Q: What surface of the target does this binder cover?

A: It covers a patch of helices and adjoining loops on a MerR family transcriptional regulator from Betaproteobacteria. The binder is an antibody Fv, made of VH and VL.

Q: Here is the target sequence: MSTLIVEEEIQLTLVELCQACNAPAEYVSAWVYEGVLTPSGQTPEDWRFSGESLRRAQQARWLARDMEVNAQGVGIVLDLLDEIAALQSRLQRAGLR

And here is the starting binder: VH: EVQLVESGGGLVQPGGSLRLSCAASGFDLSTYFMHWVRQAPGKGLEWVASIYAKNNVKSYADSVKGRFTISADTSKNTAYLQMNSLRAEDTAVYYCARLSGFDPSYWGQGTLVTVSS VL: DIQMTQSPSSLSASVGDRVTITCRASQSISDFLAWYQQKPGKAPKLLIYSADSLASGVPSRFSGSRSGTDFTLTISSLQPEDFATYYCQQYLSLPLTFGQGTKVEIK

Folding the sequences together gives this model.
């Protein structure tokens, strides 16, 4: 309850996001340009990131650092994981275990 | 093996122009930030410019804005630094580098640019 | 812009000595600090990234640490091949900035 509300109200700058997910600005910027993250604002100085972006950036950092996946690949992996979760949810609702 | 090879340095008069090249091998340069860093004789290191070629995103140090242009040709896996209106203070060894914080840094051997009358 | 103030500018030491070089950031850079070694006529070589992580192939006598905005490179027992110039570099954000360097010389 409170965690979800707080995450939706969070508006992090680029520097704040980098610190929170422990990734340098170069990585986070590449994730924005590859569509992994979609902040508000048009330039890096104006970017603002939600709590949802923080969670996604933490996943991206793990893929980039520990699996050595480049920013394009991070986007593909995270999109596929989202699709798998969506499909699993639909199967559960349809009673197809 | 990751390699970066700079070329195009030389002697040029003030107000002149040079184009530096950085040929990359062992990786696709278009999916990394590529940097130019220079070092004046007997001095420290100074960042000059960066490019993320896939999205054509460029940044410049204040000291070179308006005079230098970074670019890349992804079909040749090569980055470029077009240097115009050169000044004596631009005299330096110019390094091409991939300075990602998670991966090992990769630097080329450097190419010397001398701006002198 | 984030300024990196490195000290000392030079030092003299003997083989086997413990050497300590410090670098201070003008504002918080978290752990986004690298240390490089540079020998004359050569490109910089990465020693430490993320303030305290040893780069691949770098001997364990090199170590890094952080206290707030103060960063330290330590060489626990100096070897003949360690006589070089050392630079710190922040990579939190552009412009990337370097310390002015520390030359380590034979005593």
């Amino acid at each position: 309850m409170s965690t979800l509300i707080v995450e939706e109200e969070i508006q992090l700058t680029l520097v704040e996001l980098c610190q929170a997910c422990n990734a340098p600005a170069e990585y986070v910027s590449a994730w924005v340009y590859e569509g992994v993250l979609t902040p508000s604002g048009q330039t890096p100085e104006d970017w603002r990131f939600s709590g949802e972006s923080l969670r996604r950036a933490q996943q991206a950092r793990w893929l980039a650092r520990d699996m050595e996946v480049n920013a394009q690949g991070v986007g593909i992996v995270l999109d596929l994981l989202d699709e798998i979760a969506a499909l699993q949810s639909r199967l559960q609702r349809a009673g197809l275990r | 093996e990751v390699q970066l090879v700079e070329s195009g340095g030389g002697l040029v008069q003030p107000g002149g122009s040079l184009r530096l090249s950085c040929a990359a091998s062992g990786f696709d340069l278009s999916t990394y930030f590529m940097h130019w860093v220079r070092q004046a004789p007997g001095k420290g290191l100074e960042w000059v410019a960066s490019i993320y070629a896939k999205n054509n995103v460029k940044s410049y140090a204040d000291s070179v804005k308006g005079r230098f242009t970074i670019s890349a040709d992804t079909s040749k896996n090569t980055a470029y630094l077009q240097m115009n209106s050169l000044r004596a203070e631009d005299t330096a060894v110019y390094y091409c580098a991939r300075l990602s914080g998670f991966d090992p840094s990769y630097w080329g051997q450097g190419t010397l640019v001398t701006v002198s009358s | 812009d984030i300024q990196m103030t490195q000290s000392p500018s030079s030092l003299s030491a003997s083989v086997g000595d413990r050497v300590t070089i410090t670098c201070r950031a003008s504002q918080s850079i978290s752990d986004f600090l690298a240390w490089y070694q540079q020998k004359p006529g050569k490109a910089p070589k990465l020693l430490i990234y993320s303030a305290d992580s040893l780069a691949s192939g770098v001997p364990s006598r090199f170590s890094g640490s952080r206290s707030g905005t103060d960063f330290t490179l330590t060489i626990s027992s100096l070897q003949p091949e360690d006589f070089a110039t050392y630079y710190c570099q922040q990579y939190l954000s552009l412009p990337l900035t370097f310390g002015q360097g520390t030359k380590v010389e034979i005593k």

How should I read the results?

A: Every structure and every effect on binding is a computational prediction, not a measurement. Each design is compared with the baseline, the best design so far. Numbering runs sequentially along each chain, without an antibody scheme.

Q: VH F102, in CDR-H3, lies against target A23, P24, Y27, R61 and R65, and its backbone hydrogen-bonds to Y27. With VH F102W, does the binder become less sticky?

A: No, it is predicted to be about equally sticky, so the baseline stays. Tryptophan covers the same residues and reaches target A64, but loses the hydrogen bond. The gain and loss may cancel.

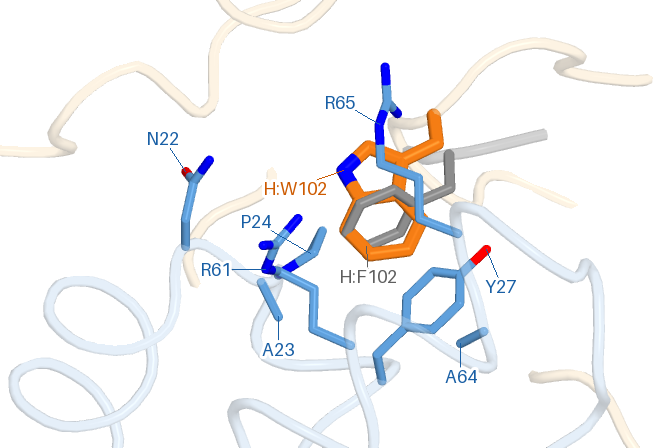
VH F102W, with the old side chain gray, the new one orange, and target residues including P24, Y27, R61 and A64 blue. Each close-up shows one of several predicted models, with close polar atoms joined by dashes; the text follows the consensus of the predictions, so the two can differ.

Q: What happens to affinity when VH F102L is introduced at that same spot?

A: Predicted affinity falls, and F102 stays. Leucine touches only target Y27 and R61. It probably takes a broad aromatic ring to span this patch.

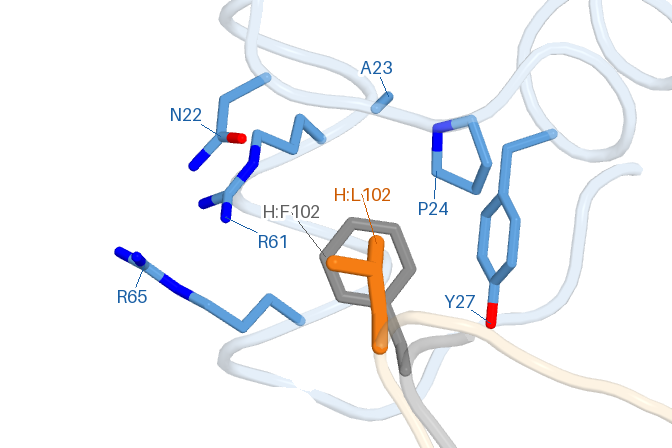
VH F102L beside target A23, P24, Y27, R61 and R65.

Q: VL S93, in CDR-L3, just grazes target A25. What is the expected affinity change for VL S93K?

A: None to speak of is predicted, so it is not kept. Lysine only brushes target V15 and A25, nonpolar residues that offer its charge no partner.

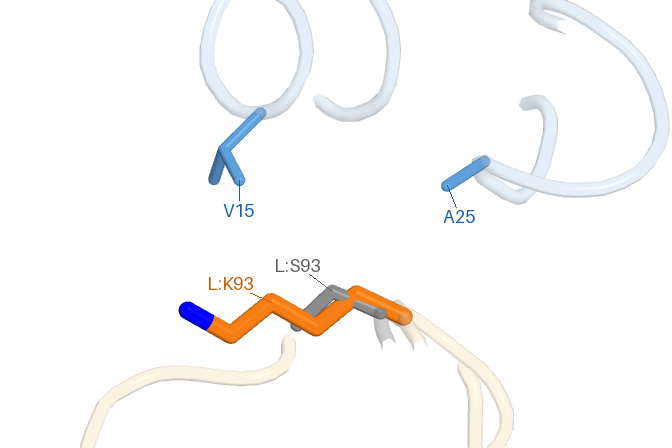
VL S93K near target V15 and A25.

Q: VH N55, in CDR-H2, rests on target Y33 and hydrogen-bonds to its backbone, while VH D103, in CDR-H3, skims target Y27. What happens to binding if we go with VH N55L and D103I?

A: Modelled binding gets weaker, and both are dropped. VH L55 still meets Y33 but lacks the hydrogen bond, and VH I103 contacts target Y27 and E68. Either swap of a polar group for a greasy one could be responsible.

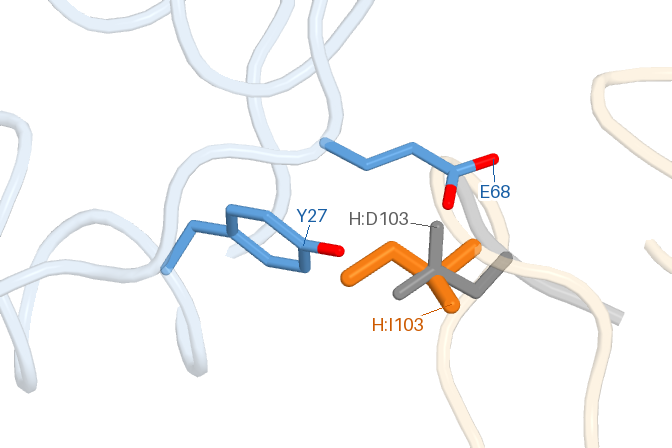
VH D103I with target Y27 and E68.

Q: VH Y52, in CDR-H2, sits against target A30 and Y33 and hydrogen-bonds to E34. Does VH Y52L make the binder less sticky?

A: Yes, it is predicted to be less sticky, so Y52 stays. The modelled complex is too uncertain to show new contacts. Leucine lacks both the ring and the hydroxyl, and either loss could matter.

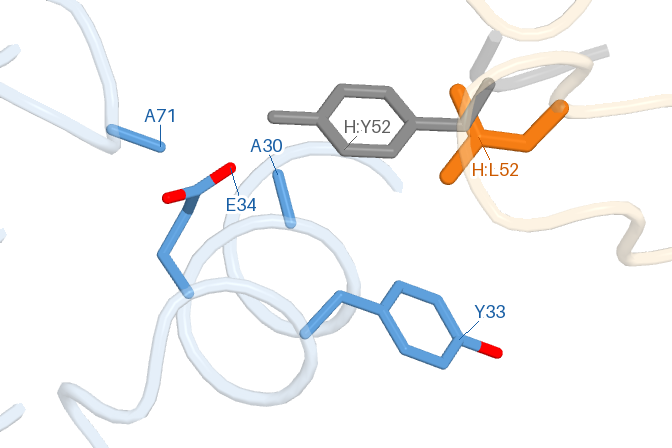
VH Y52L with target A30, Y33, E34 and A71.

Q: Take VH N55 again, bonded to the backbone of target Y33, and VH F102, on the patch around target Y27. What happens to affinity with N55S and F102W together?

A: Computed affinity holds steady, and neither is kept. Serine touches Y33 without the hydrogen bond, tryptophan again trades its bond for contact with target A64, and VL S28 gains a backbone hydrogen bond to target Q19. The N55 bond looks dispensable, though the other changes could mask its loss.

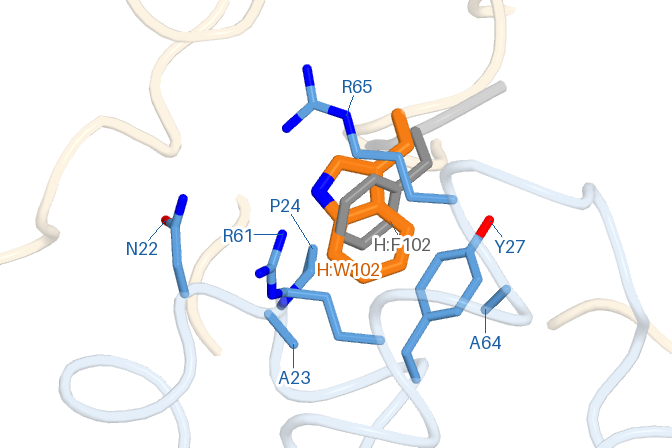
VH F102W among target P24, Y27, R61, A64 and R65.

Q: VH L99, in CDR-H3, hardly reaches target E26. What is the expected affinity change for VH L99F?

A: Essentially none is predicted, so L99 remains. Phenylalanine makes just as little contact with E26, so its bulk seems to add nothing useful. The bond from VL S28 to target Q19 appears here too, without evident benefit.

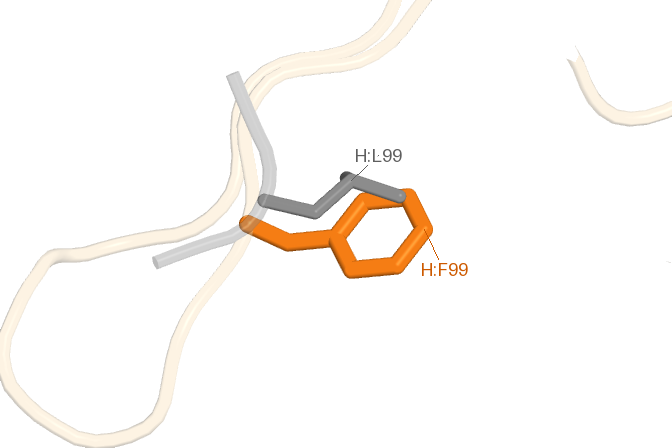
VH L99F, with no target residue near enough to be drawn.

Q: VH V57, in CDR-H2, leans on target Y33, and VL S93 grazes target A25. What happens to binding with VH V57H and VL S93N?

A: Predicted binding improves, and this design becomes the baseline. Histidine stays against Y33, perhaps gaining from ring-to-ring contact, while asparagine settles onto target V15 and A25. Neither mutation appears alone, so the credit cannot be divided.

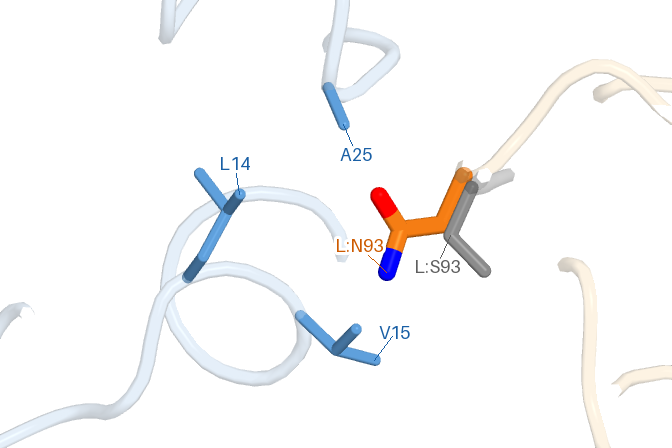
VL S93N beside target L14, V15 and A25.

Q: VH K54, in CDR-H2, lies against target E34 and forms a salt bridge with it. With VH K54E, does the binder become less sticky?

A: No, it is modelled as about equally sticky, and the baseline is unchanged. Glutamate puts a negative charge close to E34, so the contacts do not explain the result. Perhaps water screens these charges and the salt bridge is worth little.

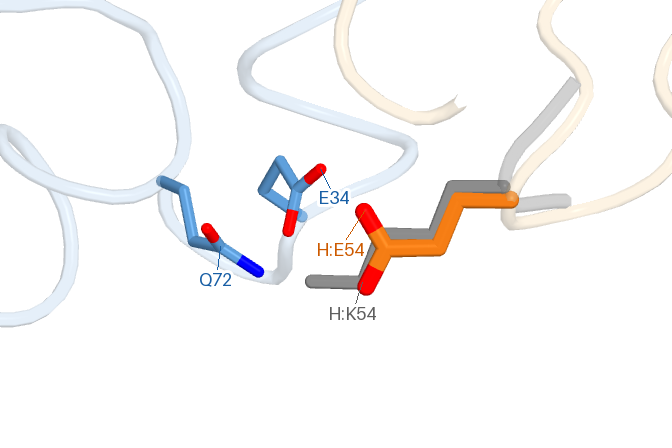
VH K54E near target E34 and Q72.

Q: In this baseline, VH N55 touches target Y33 without a hydrogen bond. What happens to affinity when VH N55T is introduced?

A: Predicted affinity rises, and T55 joins the baseline. Threonine also rests on Y33, so the contacts show no clear cause. Its branched side chain may fit more snugly or steady the loop.

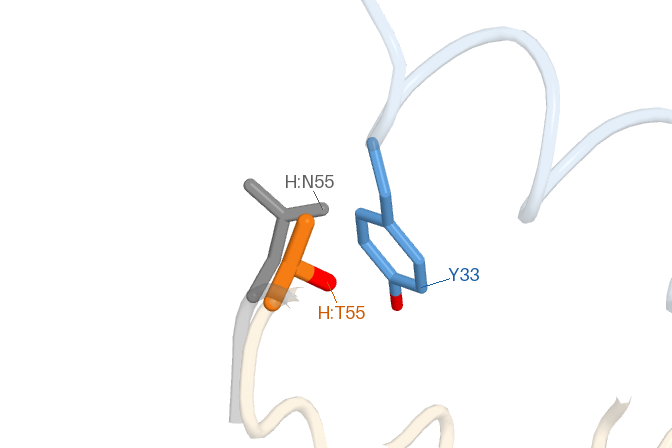
VH N55T beside target Y33.

Q: VH F33, in CDR-H1, nestles against target E26, S29, A30 and Y33, while VH L99 skims E26. What is the expected affinity change for VH F33R with L99K?

A: A large predicted decrease, so both are discarded. No reliable binding arrangement emerges. Positive charges might seem suited to E26, but losing a ring that lies along the helix, or burying charged groups, could cost much more. Either mutation, or both, may be responsible.

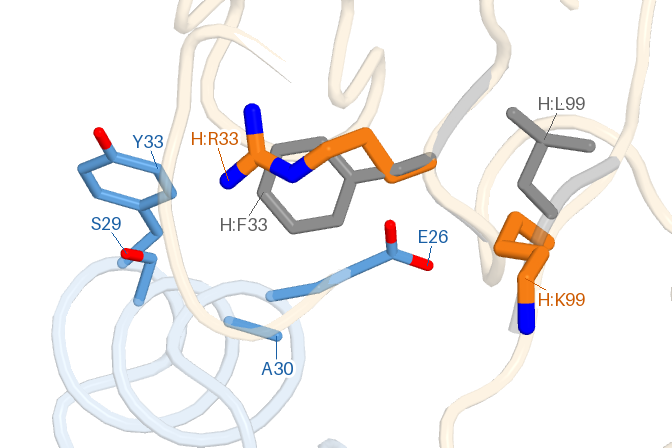
VH F33R and L99K laid onto the earlier design's pose, with target E26, S29, A30 and Y33.

Q: VH K54 still has its salt bridge to target E34. What happens to binding if we go with VH K54H?

A: It improves in the prediction, and H54 enters the baseline. Histidine touches and hydrogen-bonds to both target E34 and Q72, and VH T31 gains contact with target N70. A compact ring that can donate and accept hydrogen bonds seems well suited to bridging these polar residues.

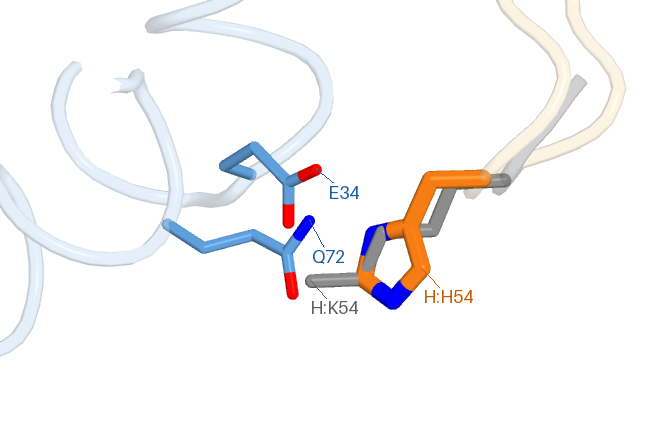
VH K54H with target E34 and Q72.

Q: VL S53, in CDR-L2, has no lasting contact with the target. Does VL S53Q make the binder less sticky?

A: No, it is predicted to be about as sticky, so S53 stays. Glutamine finds no consistent partner either, probably because this position lies outside the interface.

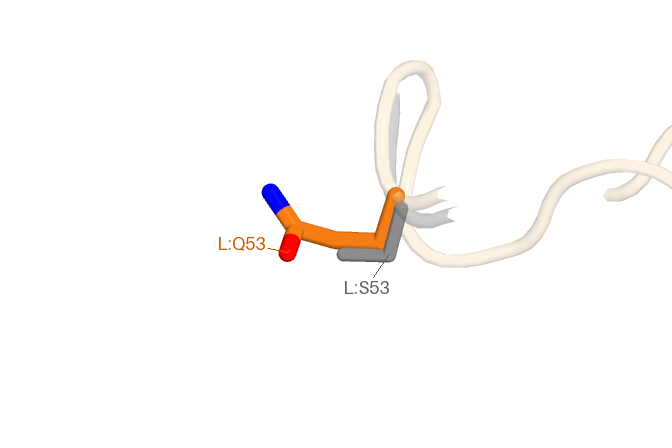
VL S53Q, with no target residue close enough to show.

Q: VH H54 bridges target E34 and Q72. What happens to affinity when VH H54Y is introduced?

A: Computed affinity falls, so H54 is retained. Tyrosine touches both residues but hydrogen-bonds to neither. This suggests that the placement of histidine's nitrogens matters more than simply having a ring.

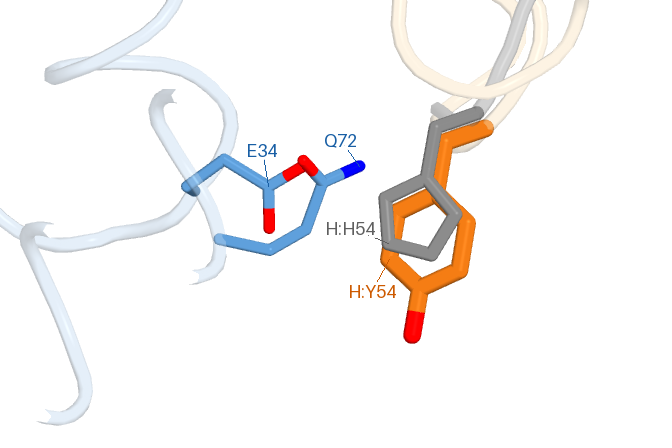
VH H54Y beside target E34 and Q72.

Q: VH D103 makes only glancing contact with target Y27. What is the expected affinity change for VH D103L?

A: No real change is predicted, and D103 stays. Leucine meets target E68, a charged neighbor that probably offers it little. This tolerance hints that VH N55L drives the earlier loss alongside D103I, but both the side chain and the baseline differ here.

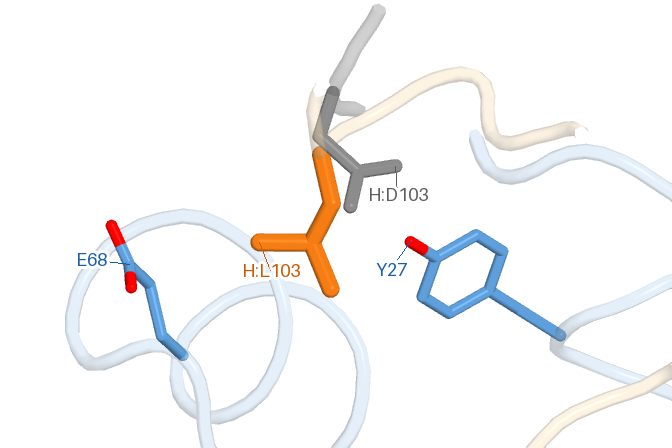
VH D103L near target Y27 and E68.

Q: Which design is best overall?

A: The one carrying VH K54H, N55T and V57H with VL S93N. It is predicted to bind far better than the starting binder, and its interface is modelled with confidence.

Its sequence is: VH: EVQLVESGGGLVQPGGSLRLSCAASGFDLSTYFMHWVRQAPGKGLEWVASIYAHTNHKSYADSVKGRFTISADTSKNTAYLQMNSLRAEDTAVYYCARLSGFDPSYWGQGTLVTVSS VL: DIQMTQSPSSLSASVGDRVTITCRASQSISDFLAWYQQKPGKAPKLLIYSADSLASGVPSRFSGSRSGTDFTLTISSLQPEDFATYYCQQYLNLPLTFGQGTKVEIK

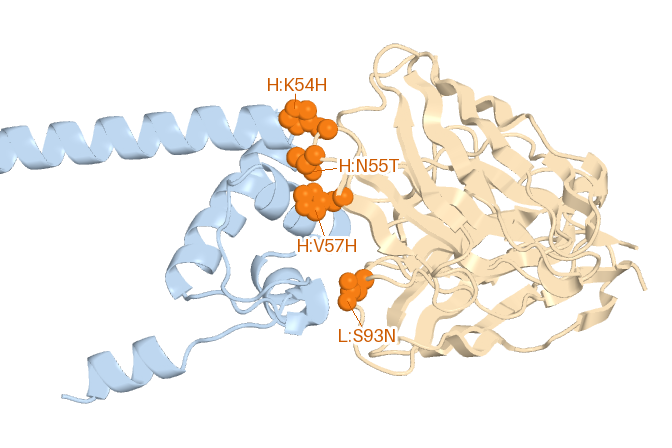
The whole final complex, with the target pale blue, the binder pale orange and the side chains changed from the start as orange spheres.

Q: So what does this target want from a binder?

A: The predictions favor aromatic rings against its helices: VH F33 and Y52 around target A30 and Y33, and phenylalanine or tryptophan at VH 102 across target P24, Y27, R61 and R65. VL F32 and Y91 also cover target P24, while VH H35 and the VL L92 backbone hydrogen-bond to target E26 and A25 respectively, though no mutation tests these.

Around that core, they favor histidine at VH 54 to bond with target E34 and Q72, and threonine at VH 55 against target Y33. VH H57, also on Y33, and VL N93, on target V15 and A25, are favored as a pair.

They argue against leucine at VH 52 or 102, tyrosine at VH 54, and the VH combinations N55L with D103I and, above all, F33R with L99K. On this surface, ring coverage and well-placed hydrogen bonds appear to do more for predicted binding than simply matching opposite charges.